The target is an ArsR family transcriptional regulator from a Candidatus Woesearchaeota archaeon.

Target sequence: MKSLRFPPGKYCEIYGFTVRNRVVEYFLENLGTEIAVGDMAKEIGISRPKAYQIIDELMRRNYVLKDRIIGKTQLYQLNKDNLIVKIFMRNFNECLNIIVEEHSKKKTSNSSARIAVSAKGI

Starting antibody Fv, numbered sequentially along each chain: VH: QVQLVQSGPEVKKPGTSMKISCKASGFIFSYASIQWVRQARGQRLEWIGWIRTRSDSTNYAQKFQERVTITRDMSTSTAYMELSSLRSEDTAVYYCAALNLPKGRREYWGQGTLVTVSS VL: DIQMTQSPSSLSASVGDRVTITCRASQSITYGLNWYQQKPGRAPKLLIYAADILQSGVPSRFSGSGSGTDFTLTISSLQPEDFATYYCQQLSLYGSTFGQGTKLEIK

Folding the sequences together gives this model.
């Protein structure tokens, strides 16, 4: 029923459409920005209890850090200095490169039917 | 070529509204986060708000919460910022800036739009 | 709301100098901080995000450090094109705040 305001992206497409990967992708897209779990849960379309379950797992693995508190709201950030998180960050960048490459192929494909002979000559 | 092009300068009377456009080209617009920042003459940068284009999620600085609306149009790759109930203190250069997540996570800035509010 | 206090407010330096500019947050923000350069009449330019990650295309003489409340932008060997005003920016989903700026002038 609830529409996804932050639908799964290329990272989830490649590594799996799981709640964990949705959360990791959300943090990767917001690197350097403090995250509130309630806002994230609403945006990606999962329950608050499920969101906190995943956050607790990511903190146990040292992938996510607690940040400051605003009022009663705890904020979080990705642990960008963790060696495994650096792998996630690198993989995410590769996912973004694939998006760029797919976008270029659509443009090239649309014009290649007219230019294919010319490209070979040059 | 990645580019943000803002609408031209505006002269407005107090109590009216203004709306600035910010057209992106060379982006994959669905992966953009766009912030709006203003700067009065000789003053510091002042953050107004931002929008995540994919989710249409917005956040506004408390100072502007009651007067600002940030929107986007996915079909034209354009973001908009509207400020209502203008005052002379709103005279500033208004910037849009978009984070281009693909290829290096680069942030691009529009050229700025001067808005002058005077009688 | 977070207040971001930069120091110094202005600084005179010579080409080749090592320059350090600081930014203090009123609350701990871990690493949610950007550094910008702005020249007169120009839009700001992002130098560093997430406290210490150099933006693509920015010279390696720029570096950022710090976490929590105290952050530093360092220019290891000042070049003529580096004379500008520098701003820090705190980021969260609740909003963002810029510091008041540090004007770096040629001595």
């Amino acid at each position: 029923m609830k529409s996804l305001r932050f639908p799964p992206g290329k990272y989830c497409e490649i590594y799996g459409f799981t709640v964990r990967n949705r959360v990791v992708e959300y943090f990767l897209e917001n690197l350097g920005t403090e995250i509130a779990v309630g806002d994230m849960a609403k945006e990606i379309g999962i329950s608050r209890p499920k969101a906190y379950q995943i956050i607790d797992e990511l903190m146990r693995r040292n992938y996510v850090l607690k940040d400051r508190i605003i009022g009663k709201t705890q904020l979080y950030q990705l642990n960008k200095d963790n060696l495994i998180v650096k792998i996630f960050m690198r993989n995410f960048n590769e996912c973004l490169n694939i998006i760029v490459e797919e976008h270029s192929k659509k443009k090239t494909s649309n014009s290649s039917a007219r230019i294919a002979v010319s490209a070979k000559g040059i | 070529q990645v580019q943000l092009v803002q609408s031209g300068p505006e002269v407005k009377k107090p109590g009216t509204s203004m709306k600035i456009s910010c057209k992106a080209s060379g982006f994959i617009f669905s992966y953009a986060s766009i912030q709006w920042v203003r700067q009065a003459r000789g003053q510091r940068l002042e953050w107004i708000g931002w929008i995540r284009t994919r989710s249409d999620s917005t956040n506004y600085a408390q100072k502007f919460q009651e007067r600002v609306t940030i929107t986007r149009d996915m079909s034209t790759s354009t973001a908009y910022m509207e400020l209502s109930s203008l005052r002379s203190e709103d005279t500033a250069v208004y910037y849009c800036a978009a984070l281009n997540l693909p290829k290096g996570r680069r942030e691009y800035w529009g050229q700025g739009t001067l808005v002058t509010v005077s009688s | 709301d977070i207040q971001m206090t930069q120091s110094p407010s202005s600084l005179s330096a010579s080409v080749g100098d090592r320059v350090t500019i600081t930014c203090r947050a009123s609350q701990s923000i871990t690493y949610g901080l950007n550094w910008y350069q702005q020249k007169p009449g120009r839009a700001p330019k992002l130098l560093i995000y997430a406290a210490d990650i150099l933006q693509s295309g920015v010279p390696s003489r720029f570096s950022g450090s710090g976490s929590g409340t105290d952050f530093t932008l360092t220019i290891s060997s000042l070049q003529p094109e580096d004379f500008a005003t520098y701003y820090c920016q705190q980021l969260s989903l609740y909003g963002s705040t810029f510091g008041q700026g540090t004007k770096l002038e040629i001595k």

All structures and binding changes here were predicted, not measured.

## Candidate 1: light-chain Ser28 and Leu33

Mutating light-chain Ser28 to Met and Leu33 to Phe gave a large predicted loss against the starting design. Both original CDR-L1 residues only grazed the target. The mutant had no reliable pose, so contacts could not explain the drop.

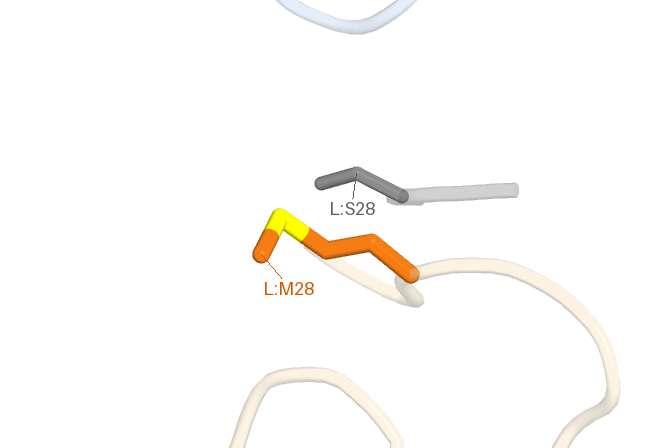
Light-chain Ser28 to Met, with the old side chain gray and the new one orange; target residues, blue in other close-ups, are too distant to appear. In every panel, a dashed line is a polar contact in that particular model; the text follows the consensus of the predictions, so the two can differ.

## Candidate 2: heavy-chain Arg52

Heavy-chain Arg52 to Gly greatly loosened the modelled grip. This CDR-H2 arginine had packed against target Phe6, hydrogen-bonded to Asn30 and formed a salt bridge with Glu43. The mutant could not be placed with confidence, but glycine has no side chain to do any of that.

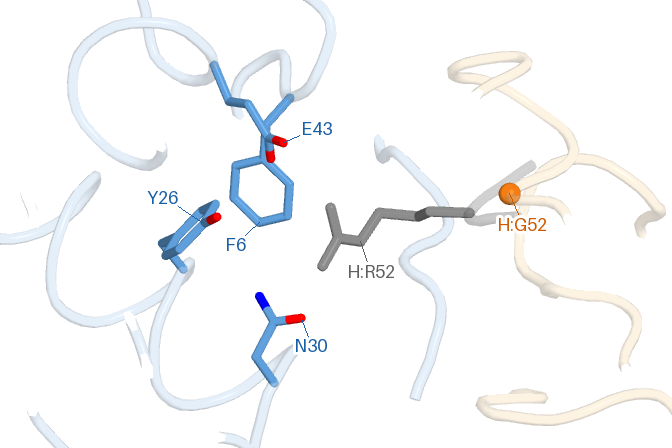
Heavy-chain Arg52 to Gly, with target Phe6, Tyr26, Asn30 and Glu43.

## Candidate 3: heavy-chain Arg52 and light-chain Tyr31

For heavy-chain Arg52 to Pro with light-chain Tyr31 to Trp, computed binding was far weaker. The tyrosine, in CDR-L1, had rested against target Gly32, Gln77, Leu78 and Lys80 and hydrogen-bonded to the Leu78 backbone. No dependable pose emerged. Losing the arginine might have been enough, so tryptophan's own effect remained unknown.

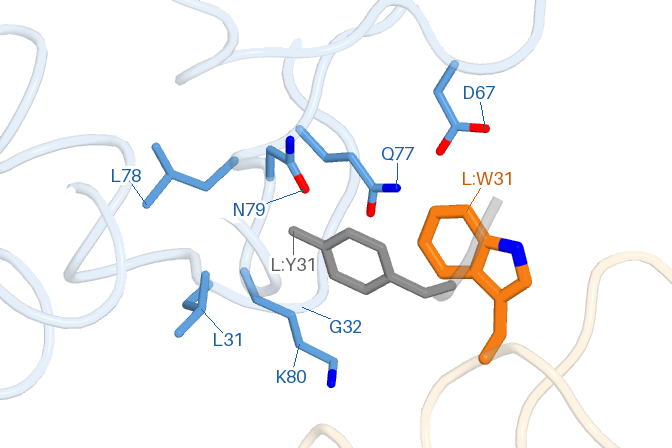
Light-chain Tyr31 to Trp, with target Gly32, Gln77, Leu78 and Lys80.

## Candidate 4: heavy-chain Arg54 and light-chain Tyr49

With heavy-chain Arg54 to Phe and light-chain Tyr49 to Arg, binding was likely to be poorer. In CDR-H2, phenylalanine kept the packing on target Pro7 but lost the Phe6 contact and the Glu29 salt bridge. Light-chain position 49 merely brushed target Leu31 either way. That suggested the heavy-chain change mattered more, though it was not isolated.

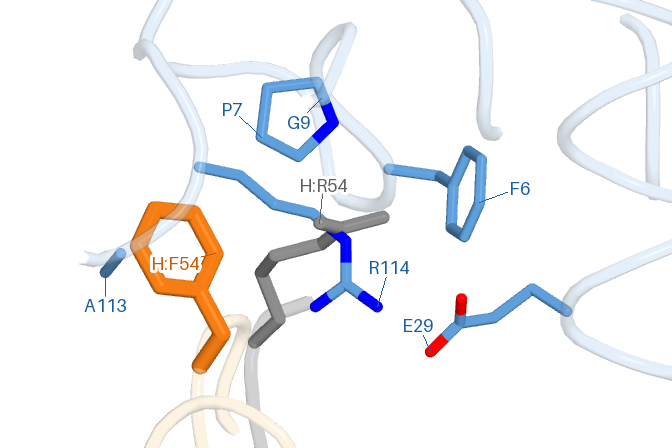
Heavy-chain Arg54 to Phe, with target Phe6, Pro7 and Glu29.

## Candidate 5: light-chain Leu93

Predicted affinity after light-chain Leu93 to Asn stood above that of the starting design. In CDR-L3, leucine had packed against target Thr33 and Ile35 and paired backbones with Glu34. Asparagine kept that pairing, packed on Ile35 and Ala36, and added hydrogen bonds to Tyr26 and the Ala36 backbone. A polar side chain apparently satisfied groups that leucine could not. This became the working design.

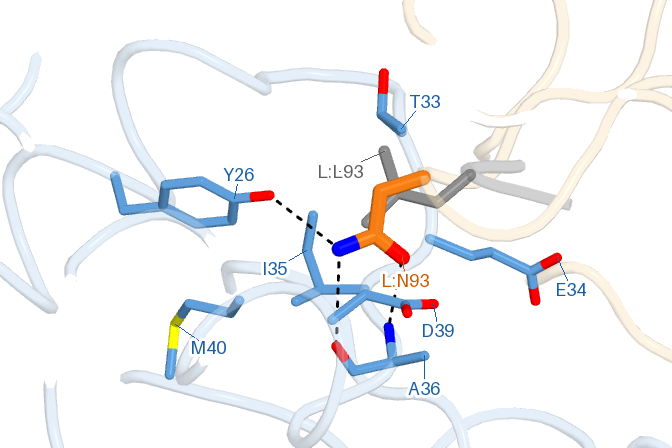
Light-chain Leu93 to Asn, with target Tyr26, Glu34, Ile35 and Ala36.

## Candidate 6: light-chain Tyr49

Light-chain Tyr49 to Phe was a predicted wash and was not kept. Either ring at this framework position only skimmed target Leu31, so the hydroxyl seemed dispensable.

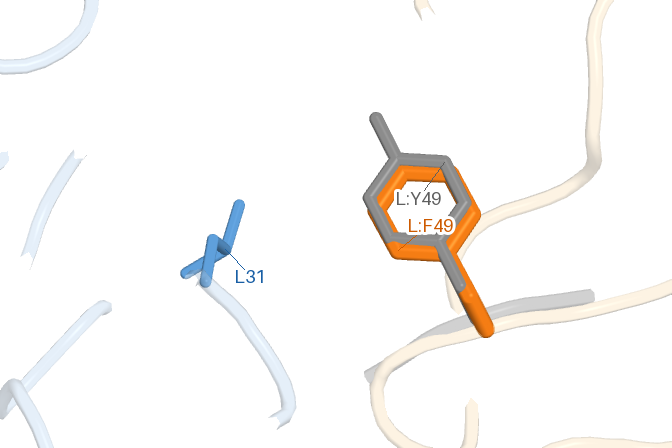
Light-chain Tyr49 to Phe, beside target Leu31.

## Candidate 7: heavy-chain Pro102 and Arg105

Changing heavy-chain Pro102 to Ala and Arg105 to Phe, both in CDR-H3, sharply weakened the modelled hold. Proline and alanine alike made only glancing contact near target Leu96. Phenylalanine packed against target Phe92 but gave up arginine's hydrogen bonds to the Leu28 and Glu29 backbone. Those bonds, proline's rigidity or both may have mattered.

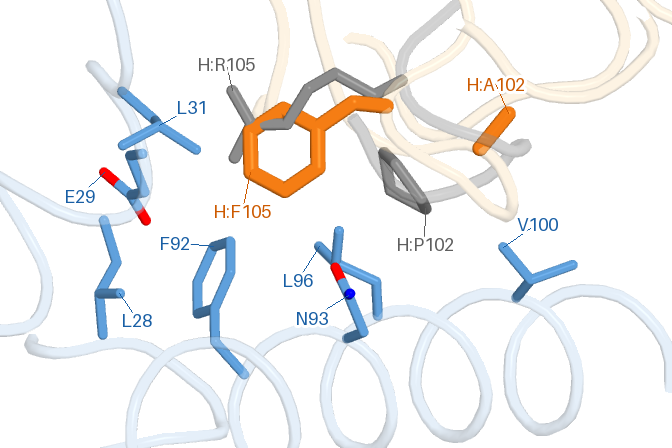
Heavy-chain Pro102 to Ala and Arg105 to Phe, with target Leu28, Glu29, Phe92 and Leu96.

## Candidate 8: light-chain Asn93

Computed binding for light-chain Asn93 to Ser was essentially unaltered. Serine lost the bond to target Tyr26 but hydrogen-bonded to the Glu34 and Ala36 backbone and kept the packing. A small polar residue able to engage that backbone thus seemed sufficient. Asparagine stayed.

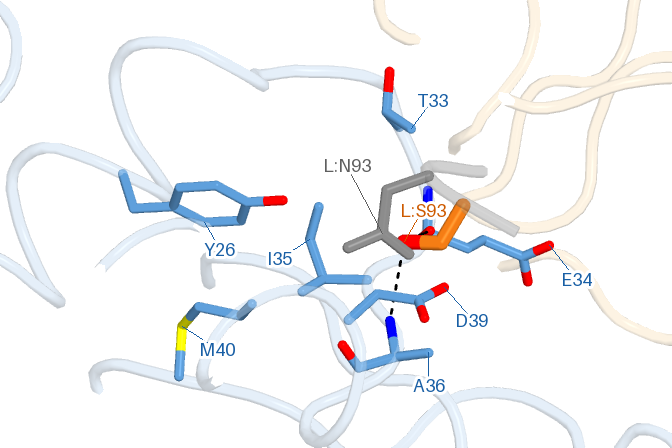
Light-chain Asn93 to Ser, with target Tyr26, Glu34, Ile35 and Ala36.

## Candidate 9: light-chain Tyr31

With light-chain Tyr31 to Leu, binding was expected to be much poorer. Leucine still touched target Gln77 and Lys80 but lost Gly32 and Leu78, including the backbone hydrogen bond. Hydrophobicity alone apparently could not replace tyrosine's broad ring and hydroxyl.

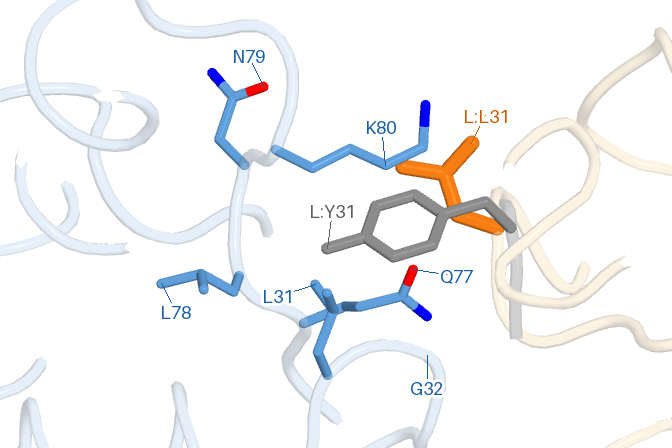
Light-chain Tyr31 to Leu, with target Gly32, Gln77, Leu78 and Lys80.

## Candidate 10: heavy-chain Arg105 and light-chain Tyr31

After heavy-chain Arg105 to Phe and light-chain Tyr31 to Asn, predicted affinity fell far below that of the working design. This time phenylalanine found no lasting partner. Asparagine touched target Lys80 and bonded to Gln77 through its backbone, but lost Gly32 and Leu78. Both sites shed hydrogen bonds to the target backbone, so either could have been responsible.

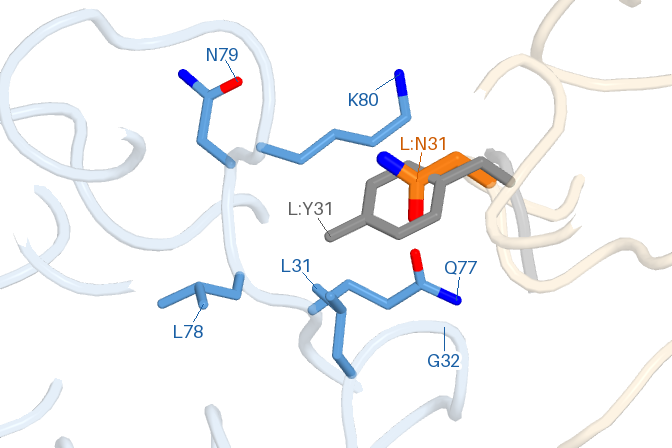
Light-chain Tyr31 to Asn, with target Gly32, Gln77, Leu78 and Lys80.

## Candidate 11: heavy-chain Ile28

Heavy-chain Ile28 to Arg was a predicted loss against the working design. The CDR-H1 isoleucine had packed against Ile99 and His103 on a target helix, whereas arginine hardly reached Ile99. A flexible, charged side chain probably suited this largely nonpolar patch less well.

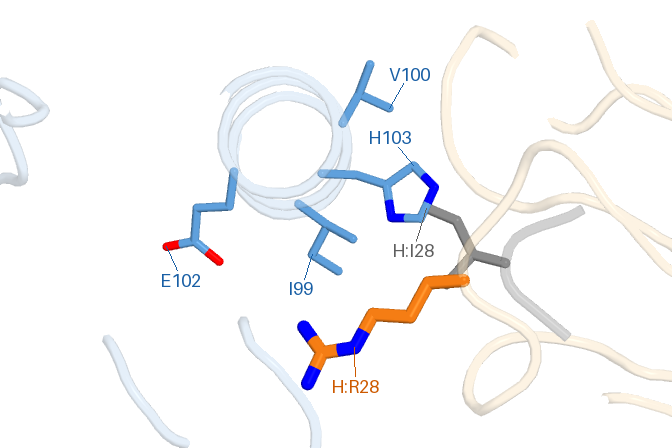
Heavy-chain Ile28 to Arg, with target Ile99, Val100 and His103.

## Candidate 12: light-chain Tyr31 and Gln90

Light-chain Tyr31 to Asp with Gln90 to Trp loosened the modelled grip. Of tyrosine's contacts, aspartate kept only target Lys80. In CDR-L3, tryptophan lost glutamine's hydrogen bond to target Arg68 and added little packing. The contacts did not explain why this pair cost less than leucine alone at light-chain position 31.

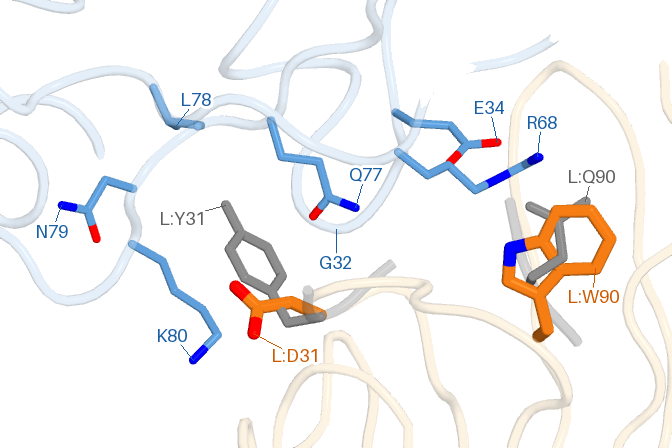
Light-chain Tyr31 to Asp and Gln90 to Trp, with target Glu34, Arg68, Leu78 and Lys80.

## Candidate 13: light-chain Ser92

For light-chain Ser92 to Asp, computed binding was much weaker. The CDR-L3 serine had sat against target Glu34. Aspartate gained a salt bridge with target Arg68 but put its negative charge beside Glu34, and the repulsion plausibly outweighed the gain.

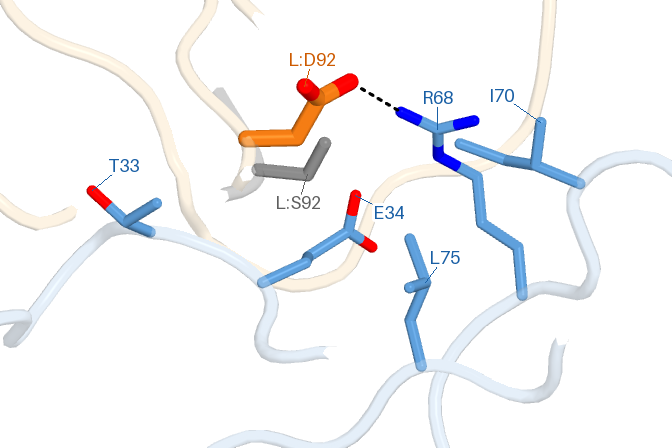
Light-chain Ser92 to Asp, with target Glu34 and Arg68.

## Candidate 14: light-chain Tyr94

With light-chain Tyr94 to Pro, binding was likely to be far poorer. Tyrosine had covered target Ala36 and Ile70, while proline scarcely reached Ile70. Besides removing that packing, proline may have strained CDR-L3.

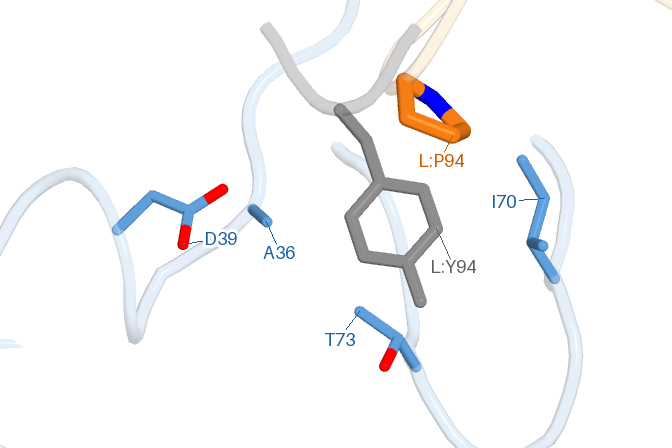
Light-chain Tyr94 to Pro, with target Ala36 and Ile70.

## Candidate 15: heavy-chain Ser57 and light-chain Gly32

Predicted affinity after heavy-chain Ser57 to Ala and light-chain Gly32 to Ala rose above that of the working design. In CDR-H2, alanine packed against target Glu43 as serine had. In CDR-L1, alanine kept the backbone hydrogen bond to target Gln77 and added packing on Thr33 and Glu34. The new methyl group may have filled a gap, but neither mutation was tested alone. Both were carried forward.

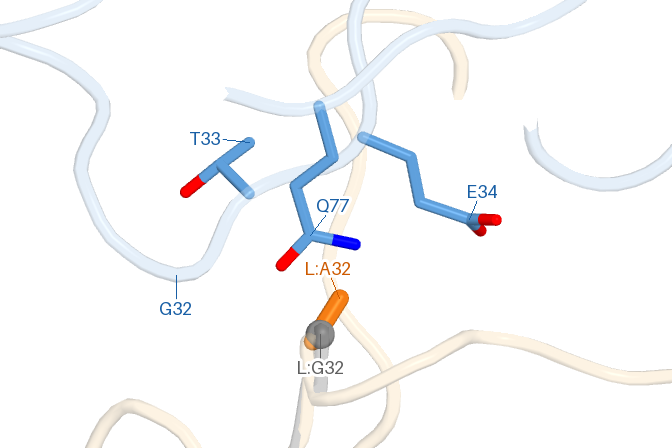
Light-chain Gly32 to Ala, with target Thr33, Glu34 and Gln77.

## Candidate 16: light-chain Leu33

Light-chain Leu33 to Val came out as a predicted wash. Both residues only grazed target Gly32, which probably left little to gain or lose. Leucine stayed.

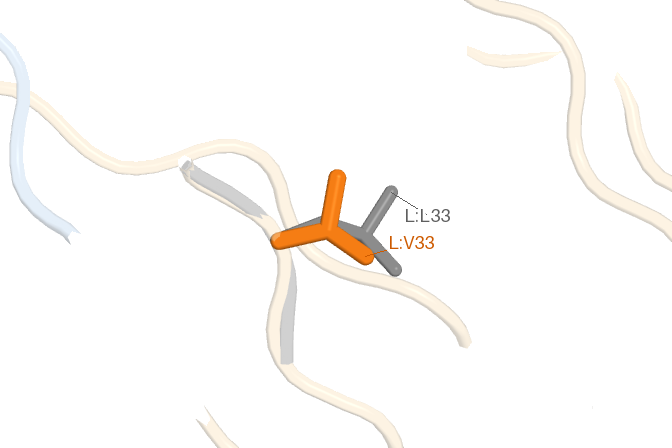
Light-chain Leu33 to Val, with no target residue near enough to draw.

## The final design

Candidate 15 was best overall, with a confidently modelled interface and far stronger predicted binding than the start. It carried light-chain Leu93 to Asn, light-chain Gly32 to Ala and heavy-chain Ser57 to Ala.

Final sequence: VH: QVQLVQSGPEVKKPGTSMKISCKASGFIFSYASIQWVRQARGQRLEWIGWIRTRSDATNYAQKFQERVTITRDMSTSTAYMELSSLRSEDTAVYYCAALNLPKGRREYWGQGTLVTVSS VL: DIQMTQSPSSLSASVGDRVTITCRASQSITYALNWYQQKPGRAPKLLIYAADILQSGVPSRFSGSGSGTDFTLTISSLQPEDFATYYCQQLSNYGSTFGQGTKLEIK

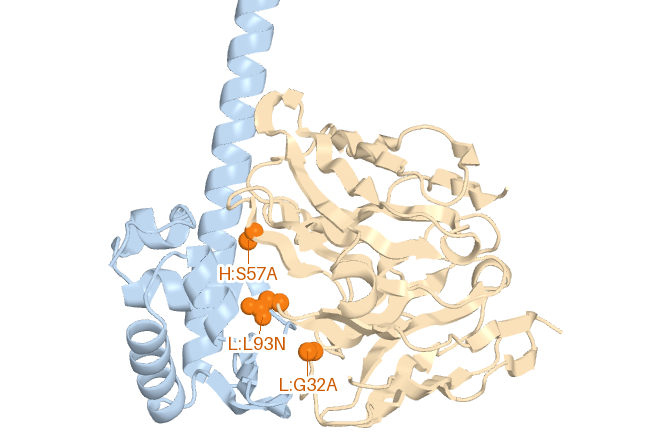
The final complex, with the target pale blue, the binder pale orange and the mutated side chains as orange spheres.

On the light chain, the predictions favored tyrosine at 31 against target Gln77 to Lys80, a small polar residue at 93 along target Glu34 to Ala36, and tyrosine at 94 over target Ala36 and Ile70. On the heavy chain, they favored arginine at 52 facing target Asn30 and Glu43, and nonpolar isoleucine at 28 against target Ile99. Heavy-chain Arg54 and Arg105 looked worth keeping, and the alanines at light-chain 32 and heavy-chain 57 worth adding, though that evidence came only from paired mutations.

The predictions disfavored negative charge beside target Glu34, arginine against the Ile99 patch, and shrinking light-chain Tyr31, light-chain Tyr94 or heavy-chain Arg52. Conservative swaps at the peripheral light-chain positions 33 and 49 made little difference.